# Mutating a nanobody against an HTH cro/C1-type domain-containing protein

The target is a bacterial HTH cro/C1-type domain-containing protein.

Target sequence: MPEENQVEVSSGNVFADLGLSNPEERLLKAELVRKISEIITNLNLTQVQAAEILGIDQPKVSLLIRGRLSGFSTDRLMDYLNKLGSDVEITVKPKPENRKFAQIIVV

Starting nanobody, numbered sequentially along the chain: EVQLVESGGGVVQPGGSLRLSCAASGFSISSGVAYWYRQAAGIERELIASIFRSGSTNYADSVKGRFTISRDNSENTMYLQMNSLRAEDTGLYYCVKRIKAKGRPYGYEDVWGQGTLVTVSS

A model of the two together, with the target as the first chain:
């Protein structure tokens, strides 16, 4: 039984649970960064190699991988995915009846 | 005008070797990261090797130990030495170079060659 956290809070968003500003945006960025980090790991890239691919310096790669999100916009994170060889596909669907609010979901 | 032209593809027996060439014009092959990709029929293309400005290299697990990427800056050419070839290595092989794109917010574009066919069969 997988257990990363104890009890799921009603929001399902750790940033909202901590009372941080813009929790939906923070969650989106965190999930994009998680995808970026997975690709870097799967390609066996050093941070210096990743920096060259992304067109940023190595300290900024370190901030990115450590989840320091304030220096990165969502569009920059999607550009990084493109530079790492991934398409970003956006699908718009009606909200399911069993959810109260529409969401942006990273799959 | 920028261009990449691959050559050296062909038909080879399993266990054989081939050397692919990628000649660059309009920019320097050593100015930044360059790549080899391959695509088998009906499959998404796969990044198989990279060579960085520093000369460091990186390989996909599927080719590590069998393929070697290199470059000759005086000939402005990148190479892929392919040894111990297998049937699953059959496909179109592309070289790709990232260059700066003036006037874009993010400043990069990838230049692709047209591909060279490698067929591994008995």
């Amino acid at each position: 039984m997988p257990e990363e956290n104890q009890v799921e809070v009603s929001s399902g968003n750790v940033f909202a649970d901590l009372g941080l500003s813009n929790p939906e945006e923070r969650l989106l960025k965190a999930e994009l960064v998680r995808k970026i980090s997975e690709i870097i790991t799967n390609l066996n890239l050093t941070q210096v190699q990743a920096a060259e691919i992304l067109g940023i310096d190595q300290p900024k790669v370190s901030l990115l991988i450590r989840g320091r999100l304030s220096g990165f916009s969502t569009d920059r994170l999607m550009d990084y995915l493109n530079k790492l060889g991934s398409d970003v596909e956006i699908t718009v669907k009606p909200k399911p009846e069993n959810r109260k609010f529409a969401q942006i979901i990273v799959v | 005008e920028v261009q990449l032209v691959e050559s050296g593809g062909g038909v080879v027996q399993p266990g054989g070797s081939l050397r692919l060439s990628c000649a660059a014009s309009g920019f320097s092959i050593s100015s930044g990261v360059a790549y080899w990709y391959r695509q088998a029929a009906g499959i998404e293309r796969e990044l198989i090797a990279s060579i960085f400005r520093s000369g460091s290299t990186n390989y996909a697990d599927s080719v590590k130990g069998r393929f070697t990427i290199s470059r000759d800056n005086s000939e402005n050419t990148m190479y892929l030495q392919m040894n111990s070839l297998r049937a699953e290595d059959t496909g179109l092989y592309y070289c790709v170079k990232r260059i700066k794109a003036k006037g874009r917010p993010y400043g990069y574009e990838d230049v692709w060659g047209q591909g060279t066919l490698v067929t591994v069969s008995s």

All structures and binding effects here are inferred by computation, not measured.

## p.Val33Ile, p.Arg98Tyr and p.Asp110Gly

The starting nanobody, the first incumbent, has no reliable pose from which to read contacts. What follows from enlarging its Val33 in CDR1 and removing two CDR3 charges?

The variant is predicted to bind more weakly and is dropped. Its pose is also uncertain, so contacts offer no explanation.

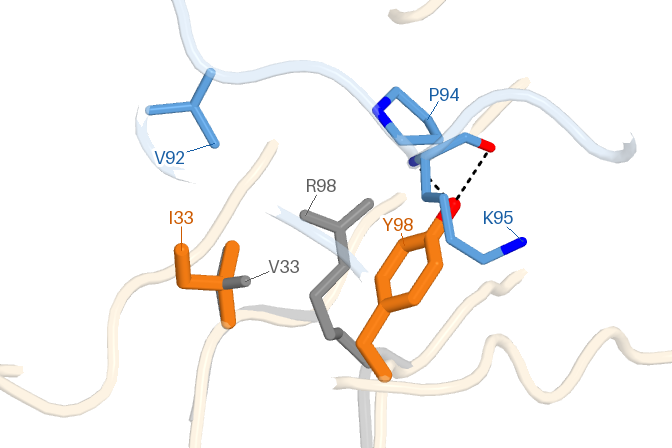
Mutations p.Arg98Tyr and p.Val33Ile (old side chains gray, new orange) with target Val92, Pro94 and Lys95 (blue), the old binder overlaid on the new pose. These views use one predicted model apiece and draw its polar contacts as dashes; the text counts only contacts that most of the models share.

## p.Arg98Tyr

What if binder Arg98, its partners still unknown, becomes aromatic on its own?

The predicted effect is negative, so arginine stays. Neither design docks convincingly enough to show why.

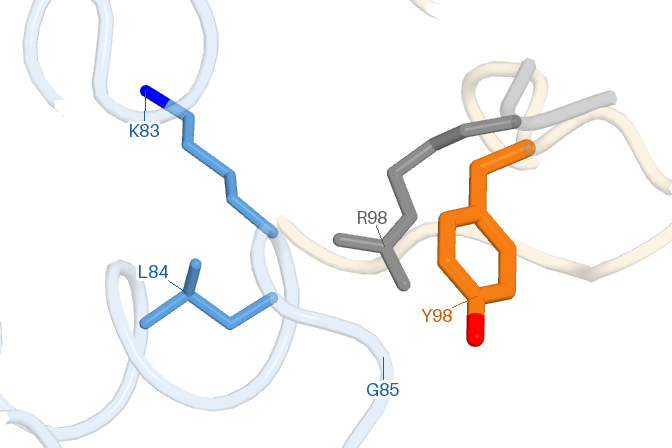
Mutation p.Arg98Tyr with target Lys83, Leu84 and Gly85, the old binder overlaid on the new pose.

## p.Tyr35Phe and p.Lys100Ser

With no dependable contacts to go on, how does the binder fare without the Tyr35 hydroxyl in CDR1 and the Lys100 charge in CDR3?

It outperforms in silico and becomes the incumbent. A credible pose emerges, with Phe35 against target Ile53 and Ser100 making no lasting contact. Phenylalanine plausibly suits that nonpolar neighbor, though neither mutation is tested alone.

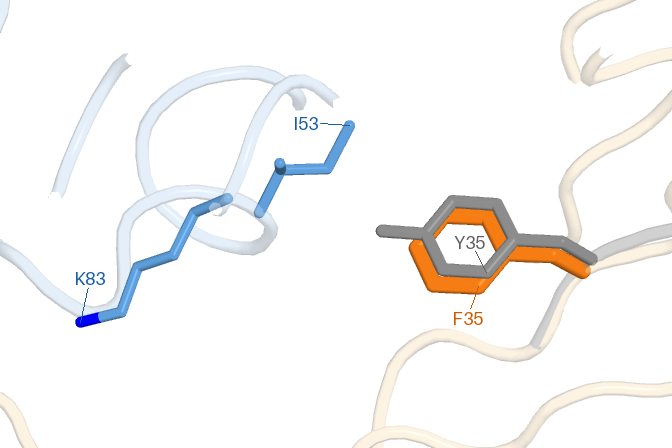
Mutation p.Tyr35Phe with target Ile53 and Lys83.

## p.Asn58Ala

In CDR2, Asn58 hydrogen-bonds to the backbone of target Asn44 and rests on target Leu45. What does trimming it do?

The variant is predicted to bind far more tightly and takes over as incumbent. Ala58 only grazes target Leu43, Asn44, Leu45 and Gln49, but binder Phe52 now reaches Leu45, and the backbone of binder Tyr59 bonds to Asn44. The smaller residue probably lets its neighbors settle closer.

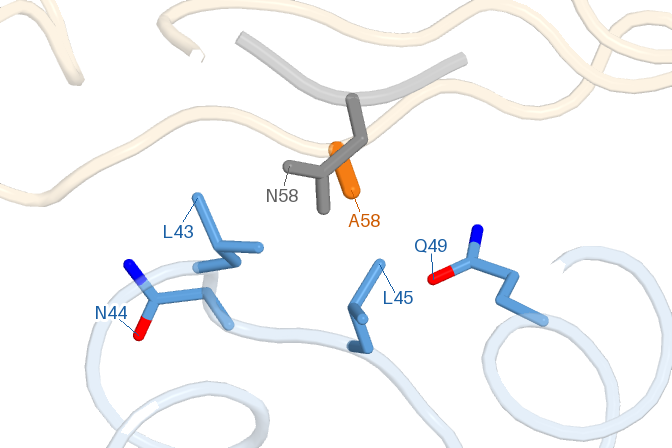
Mutation p.Asn58Ala with target Leu43, Asn44, Leu45 and Gln49.

## p.Arg53Asp

Arg53 in CDR2 hydrogen-bonds through its backbone to target Glu52. Does reversing its charge matter?

The mutation is predicted to destabilize the complex and is discarded. The backbone bond survives and binder Tyr108 gains contacts with target Asn82, but binder Val33 loses its bond to Glu52. Repulsion between Asp53 and nearby Glu52 is the likely cause.

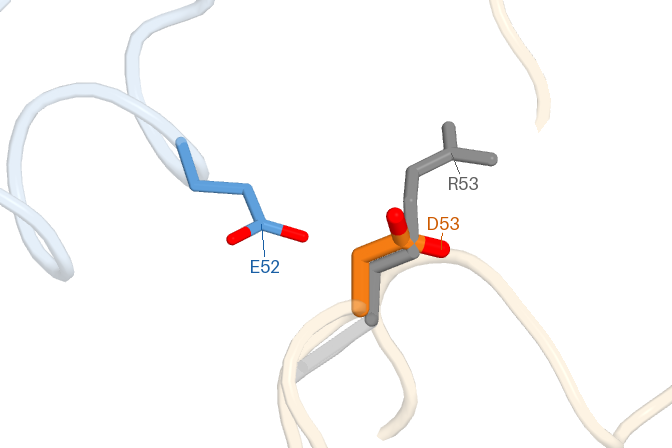
Mutation p.Arg53Asp with target Glu52.

## p.Phe35Val

Binder Phe35 leans on target Ile53. How does a smaller hydrophobic residue compare?

It underperforms badly in silico, and phenylalanine remains. Val35 keeps no steady hold on the target, apparently lacking the reach, and new packing of binder Val33 on Ile53 does not compensate.

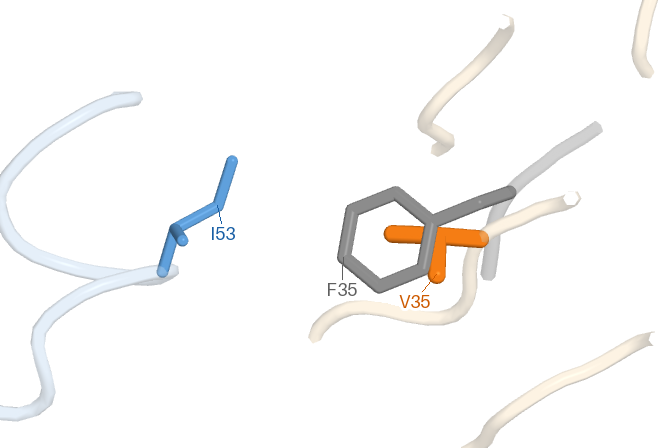
Mutation p.Phe35Val with target Ile53.

## p.Glu109Tyr and p.Asp110Gly

Neither of these CDR3 acids consistently touches the target. What happens when both are replaced?

Predicted binding weakens, so the incumbent stands. The replacements make no persistent contact either, leaving the result unexplained.

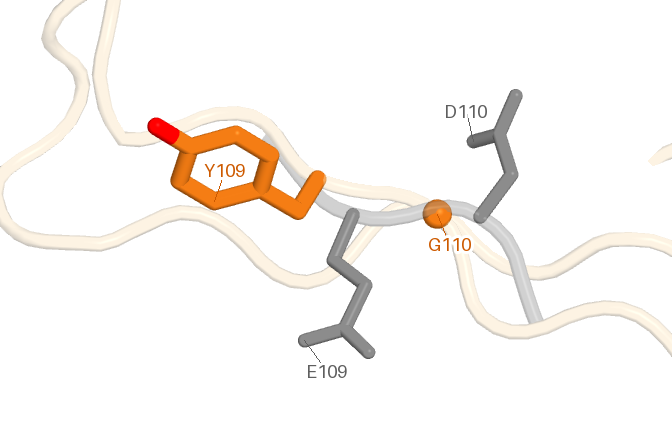
Mutations p.Glu109Tyr and p.Asp110Gly, with no target residue near enough to draw.

## p.Val33Ile, p.Arg98Tyr and p.Lys102Asp

Binder Val33 packs against target Glu52 and gives it a backbone hydrogen bond. Binder Arg98 bonds to the backbones of target Ile53 and Lys83 and lies against Lys83, while CDR3's Lys102 has no regular partner. How does changing all three play out?

The predicted effect is strongly negative, and none is kept. No reliable pose remains. Losing arginine's hydrogen bonds may contribute, but the mutations cannot be separated.

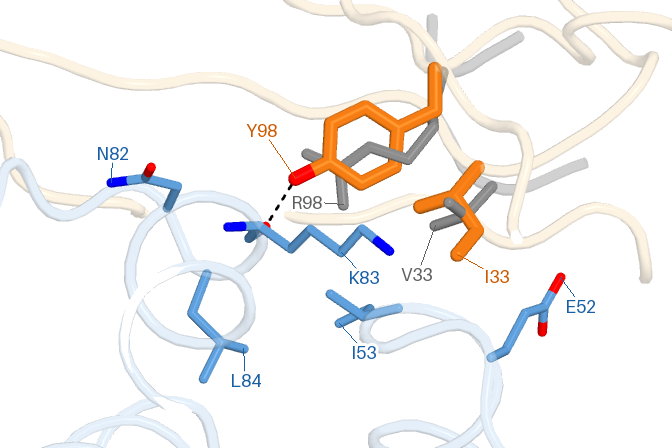
Mutations p.Arg98Tyr and p.Val33Ile with target Glu52, Ile53 and Lys83.

## p.Val33Ser

Binder Val33 offers target Glu52 both packing and a backbone bond. What does a small polar residue do here?

The variant is predicted to bind more weakly, so valine stays. Ser33 hydrogen-bonds to Glu52 but no longer packs against it, suggesting that valine's bulk is useful.

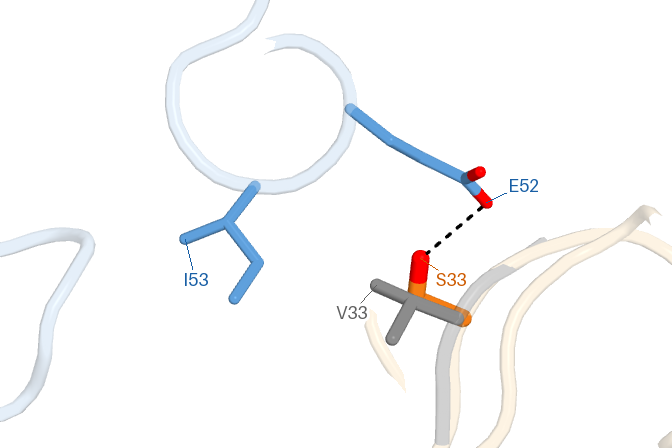
Mutation p.Val33Ser with target Glu52 and Ile53.

## p.Gly32Tyr

Gly32 in CDR1 just brushes target Glu52. What is the effect of adding a ring?

The variant underperforms in silico and is set aside. Tyr32 finds no stable partner, and two hydrogen bonds disappear: binder Val33 to target Glu52, and binder Arg98 to target Ile53. The ring may shift how the loops sit.

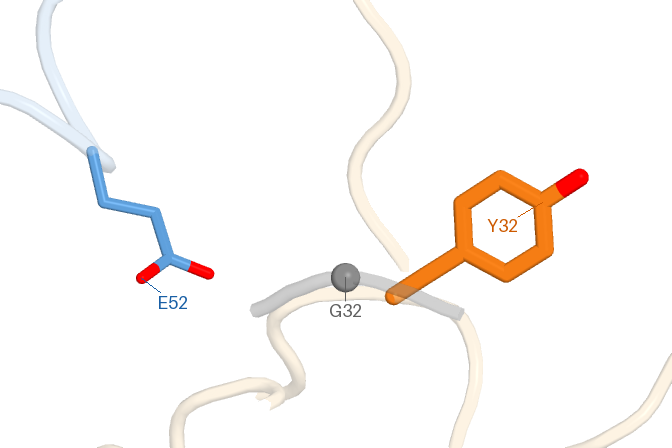
Mutation p.Gly32Tyr with target Glu52.

## p.Arg98Lys

Binder Arg98 bridges the backbones of target Ile53 and Lys83. How does lysine, with the same charge, compare?

It is predicted to destabilize the complex greatly, and arginine is retained. Lys98 hardly reaches either residue. Arginine's longer side chain, with several hydrogen-bond donors, seems to supply a geometry that charge alone cannot.

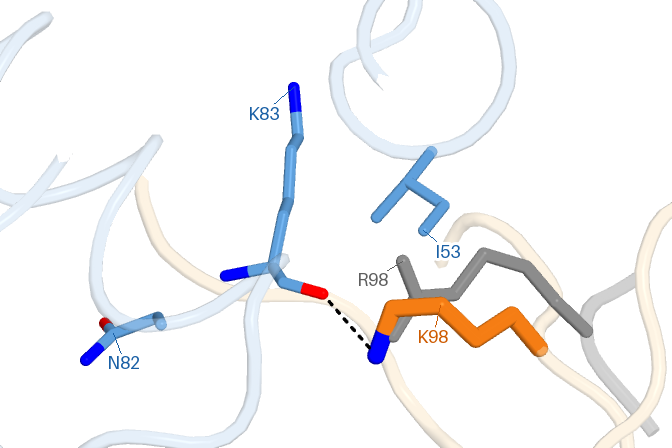
Mutation p.Arg98Lys with target Ile53, Asn82 and Lys83.

## p.Gly32Gln, p.Thr57His and p.Tyr108Ser

Binder Gly32 skims target Glu52, the backbone of CDR2's Thr57 bonds to target Gln49, and CDR3's Tyr108 rests on target Lys83. What comes of replacing them together?

The predicted effect is positive, making this the incumbent. Gln32 and His57 only lightly touch Glu52 and Gln49, respectively, while Ser108 still packs against Lys83. The gains lie elsewhere: binder Val33 meets target Ile53, binder Asp61 meets target Asn42, and the backbone of binder Ala101 bonds to Lys83. The interface may have settled more snugly, but no single mutation can take credit.

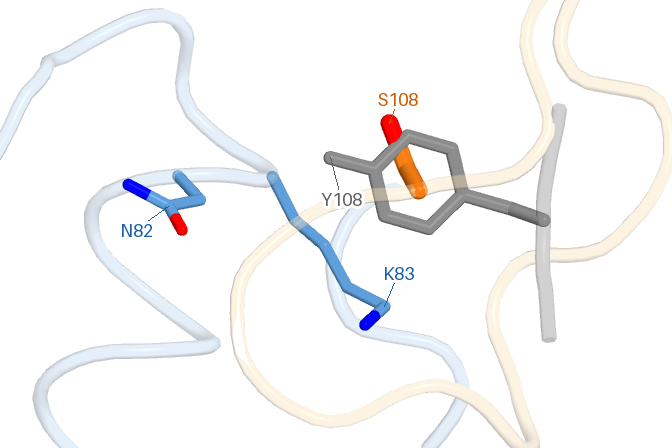
Mutation p.Tyr108Ser with target Asn82 and Lys83.

## p.Ser50Tyr, p.Phe52Tyr and p.Arg98Gly

In CDR2, Ser50 has no steady partner, whereas Phe52 covers target Leu45, Gln49, Glu52 and Ile53. Binder Arg98 still links target Ile53 and Lys83. What do two tyrosines and a glycine bring?

The variant is predicted to bind much more weakly and is rejected. It cannot be placed reliably. Glycine cannot form arginine's bridge and the tyrosines may crowd the interface, though their shares are unknown.

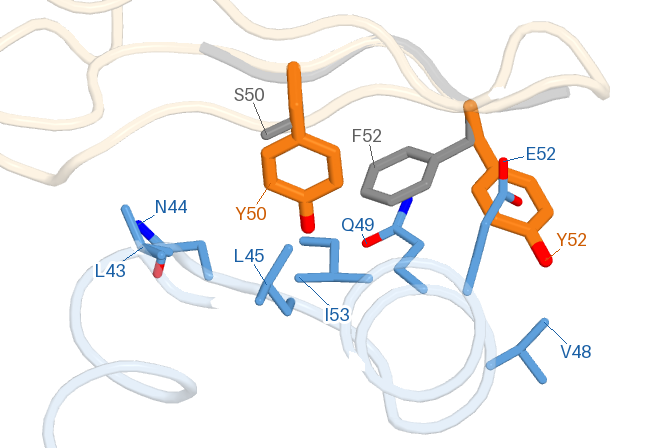
Mutations p.Phe52Tyr and p.Ser50Tyr overlaid on the earlier pose, with target Leu45, Gln49, Glu52 and Ile53.

## p.Phe52Leu and p.Ala58Tyr

Binder Phe52 lies across the target patch from Leu45 to Ile53, and binder Ala58 grazes its edge. What if the first shrinks and the second grows?

The pair underperforms heavily in silico, leaving the incumbent in place. The pose becomes uncertain. Bulk at position 58 may undo the fit that alanine allows, although losing the Phe52 ring could also be responsible.

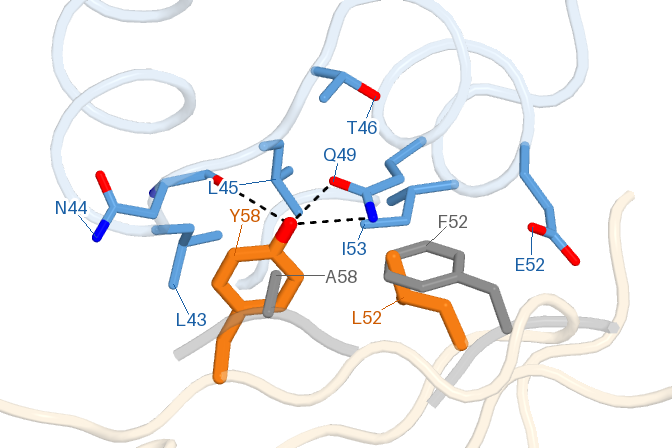
Mutations p.Ala58Tyr and p.Phe52Leu with target Asn44, Leu45, Gln49 and Ile53.

## p.Tyr59Ser, p.Ala101Phe and p.Tyr106Phe

The backbones of Tyr59 (CDR2) and Ala101 (CDR3) bond to target Asn44 and Lys83, respectively, and CDR3's Tyr106 sits on target Asp75 and Met78. Does changing these side chains matter?

A large destabilization is predicted, so the mutations are dropped. Without a trustworthy pose, contacts cannot identify the cause.

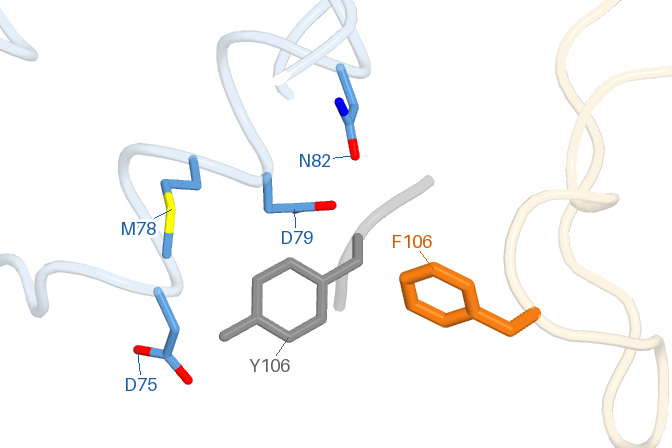
Mutation p.Tyr106Phe overlaid on the earlier pose, with target Asp75, Met78, Asp79 and Asn82.

## p.Gln32His and p.Val33Tyr

Binder Gln32 brushes target Glu52, while binder Val33 bonds to Glu52 and packs against it and target Ile53. How do two rings fare here?

Predicted binding is far weaker, and the incumbent holds. His32 makes no lasting contact, and Tyr33 keeps the packing but loses the backbone bond. Binder Arg53 gains a salt bridge to Glu52, yet binder Phe35, Asp61 and Ala101 lose contacts with target Ile53, Asn42 and Lys83, respectively. The added bulk may pry the surfaces apart.

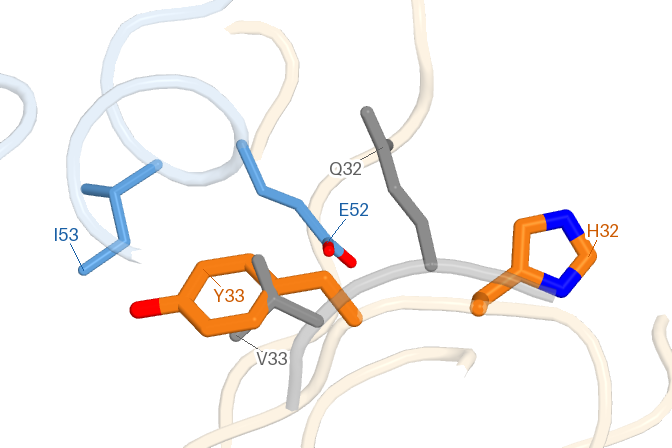
Mutations p.Val33Tyr and p.Gln32His with target Glu52 and Ile53.

## The resulting design

The best design carries p.Gly32Gln, p.Tyr35Phe, p.Thr57His, p.Asn58Ala, p.Lys100Ser and p.Tyr108Ser. It is predicted to bind far more tightly than the start, with moderate confidence in the modelled interface.

Final sequence: EVQLVESGGGVVQPGGSLRLSCAASGFSISSQVAFWYRQAAGIERELIASIFRSGSHAYADSVKGRFTISRDNSENTMYLQMNSLRAEDTGLYYCVKRISAKGRPYGSEDVWGQGTLVTVSS

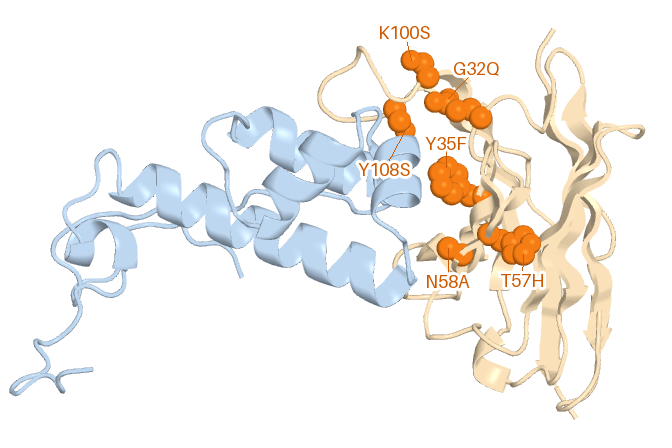
The final complex, with the target pale blue, the binder pale orange and side chains that differ from the start as orange spheres.

## What this target wants from a binder

The predictions favor hydrophobic packing around target Ile53, supplied by binder Val33, Phe35 and Phe52, although Phe52 is never changed alone. They favor arginine at binder position 98, bridging the backbones of target Ile53 and Lys83, and a small residue at position 58 beside target Asn44 and Leu45. Binder Tyr59, Asp61 and Ala101 add hydrogen bonds, and Tyr106 extends the packing to target Asp75 and Met78.

On the binder, the predictions disfavor an acid at 53 near target Glu52, shrinking Phe35 or Val33, tyrosine at 32, and even lysine at 98. Larger residues at 33 and 58 also look risky, though that evidence comes only from combined mutations.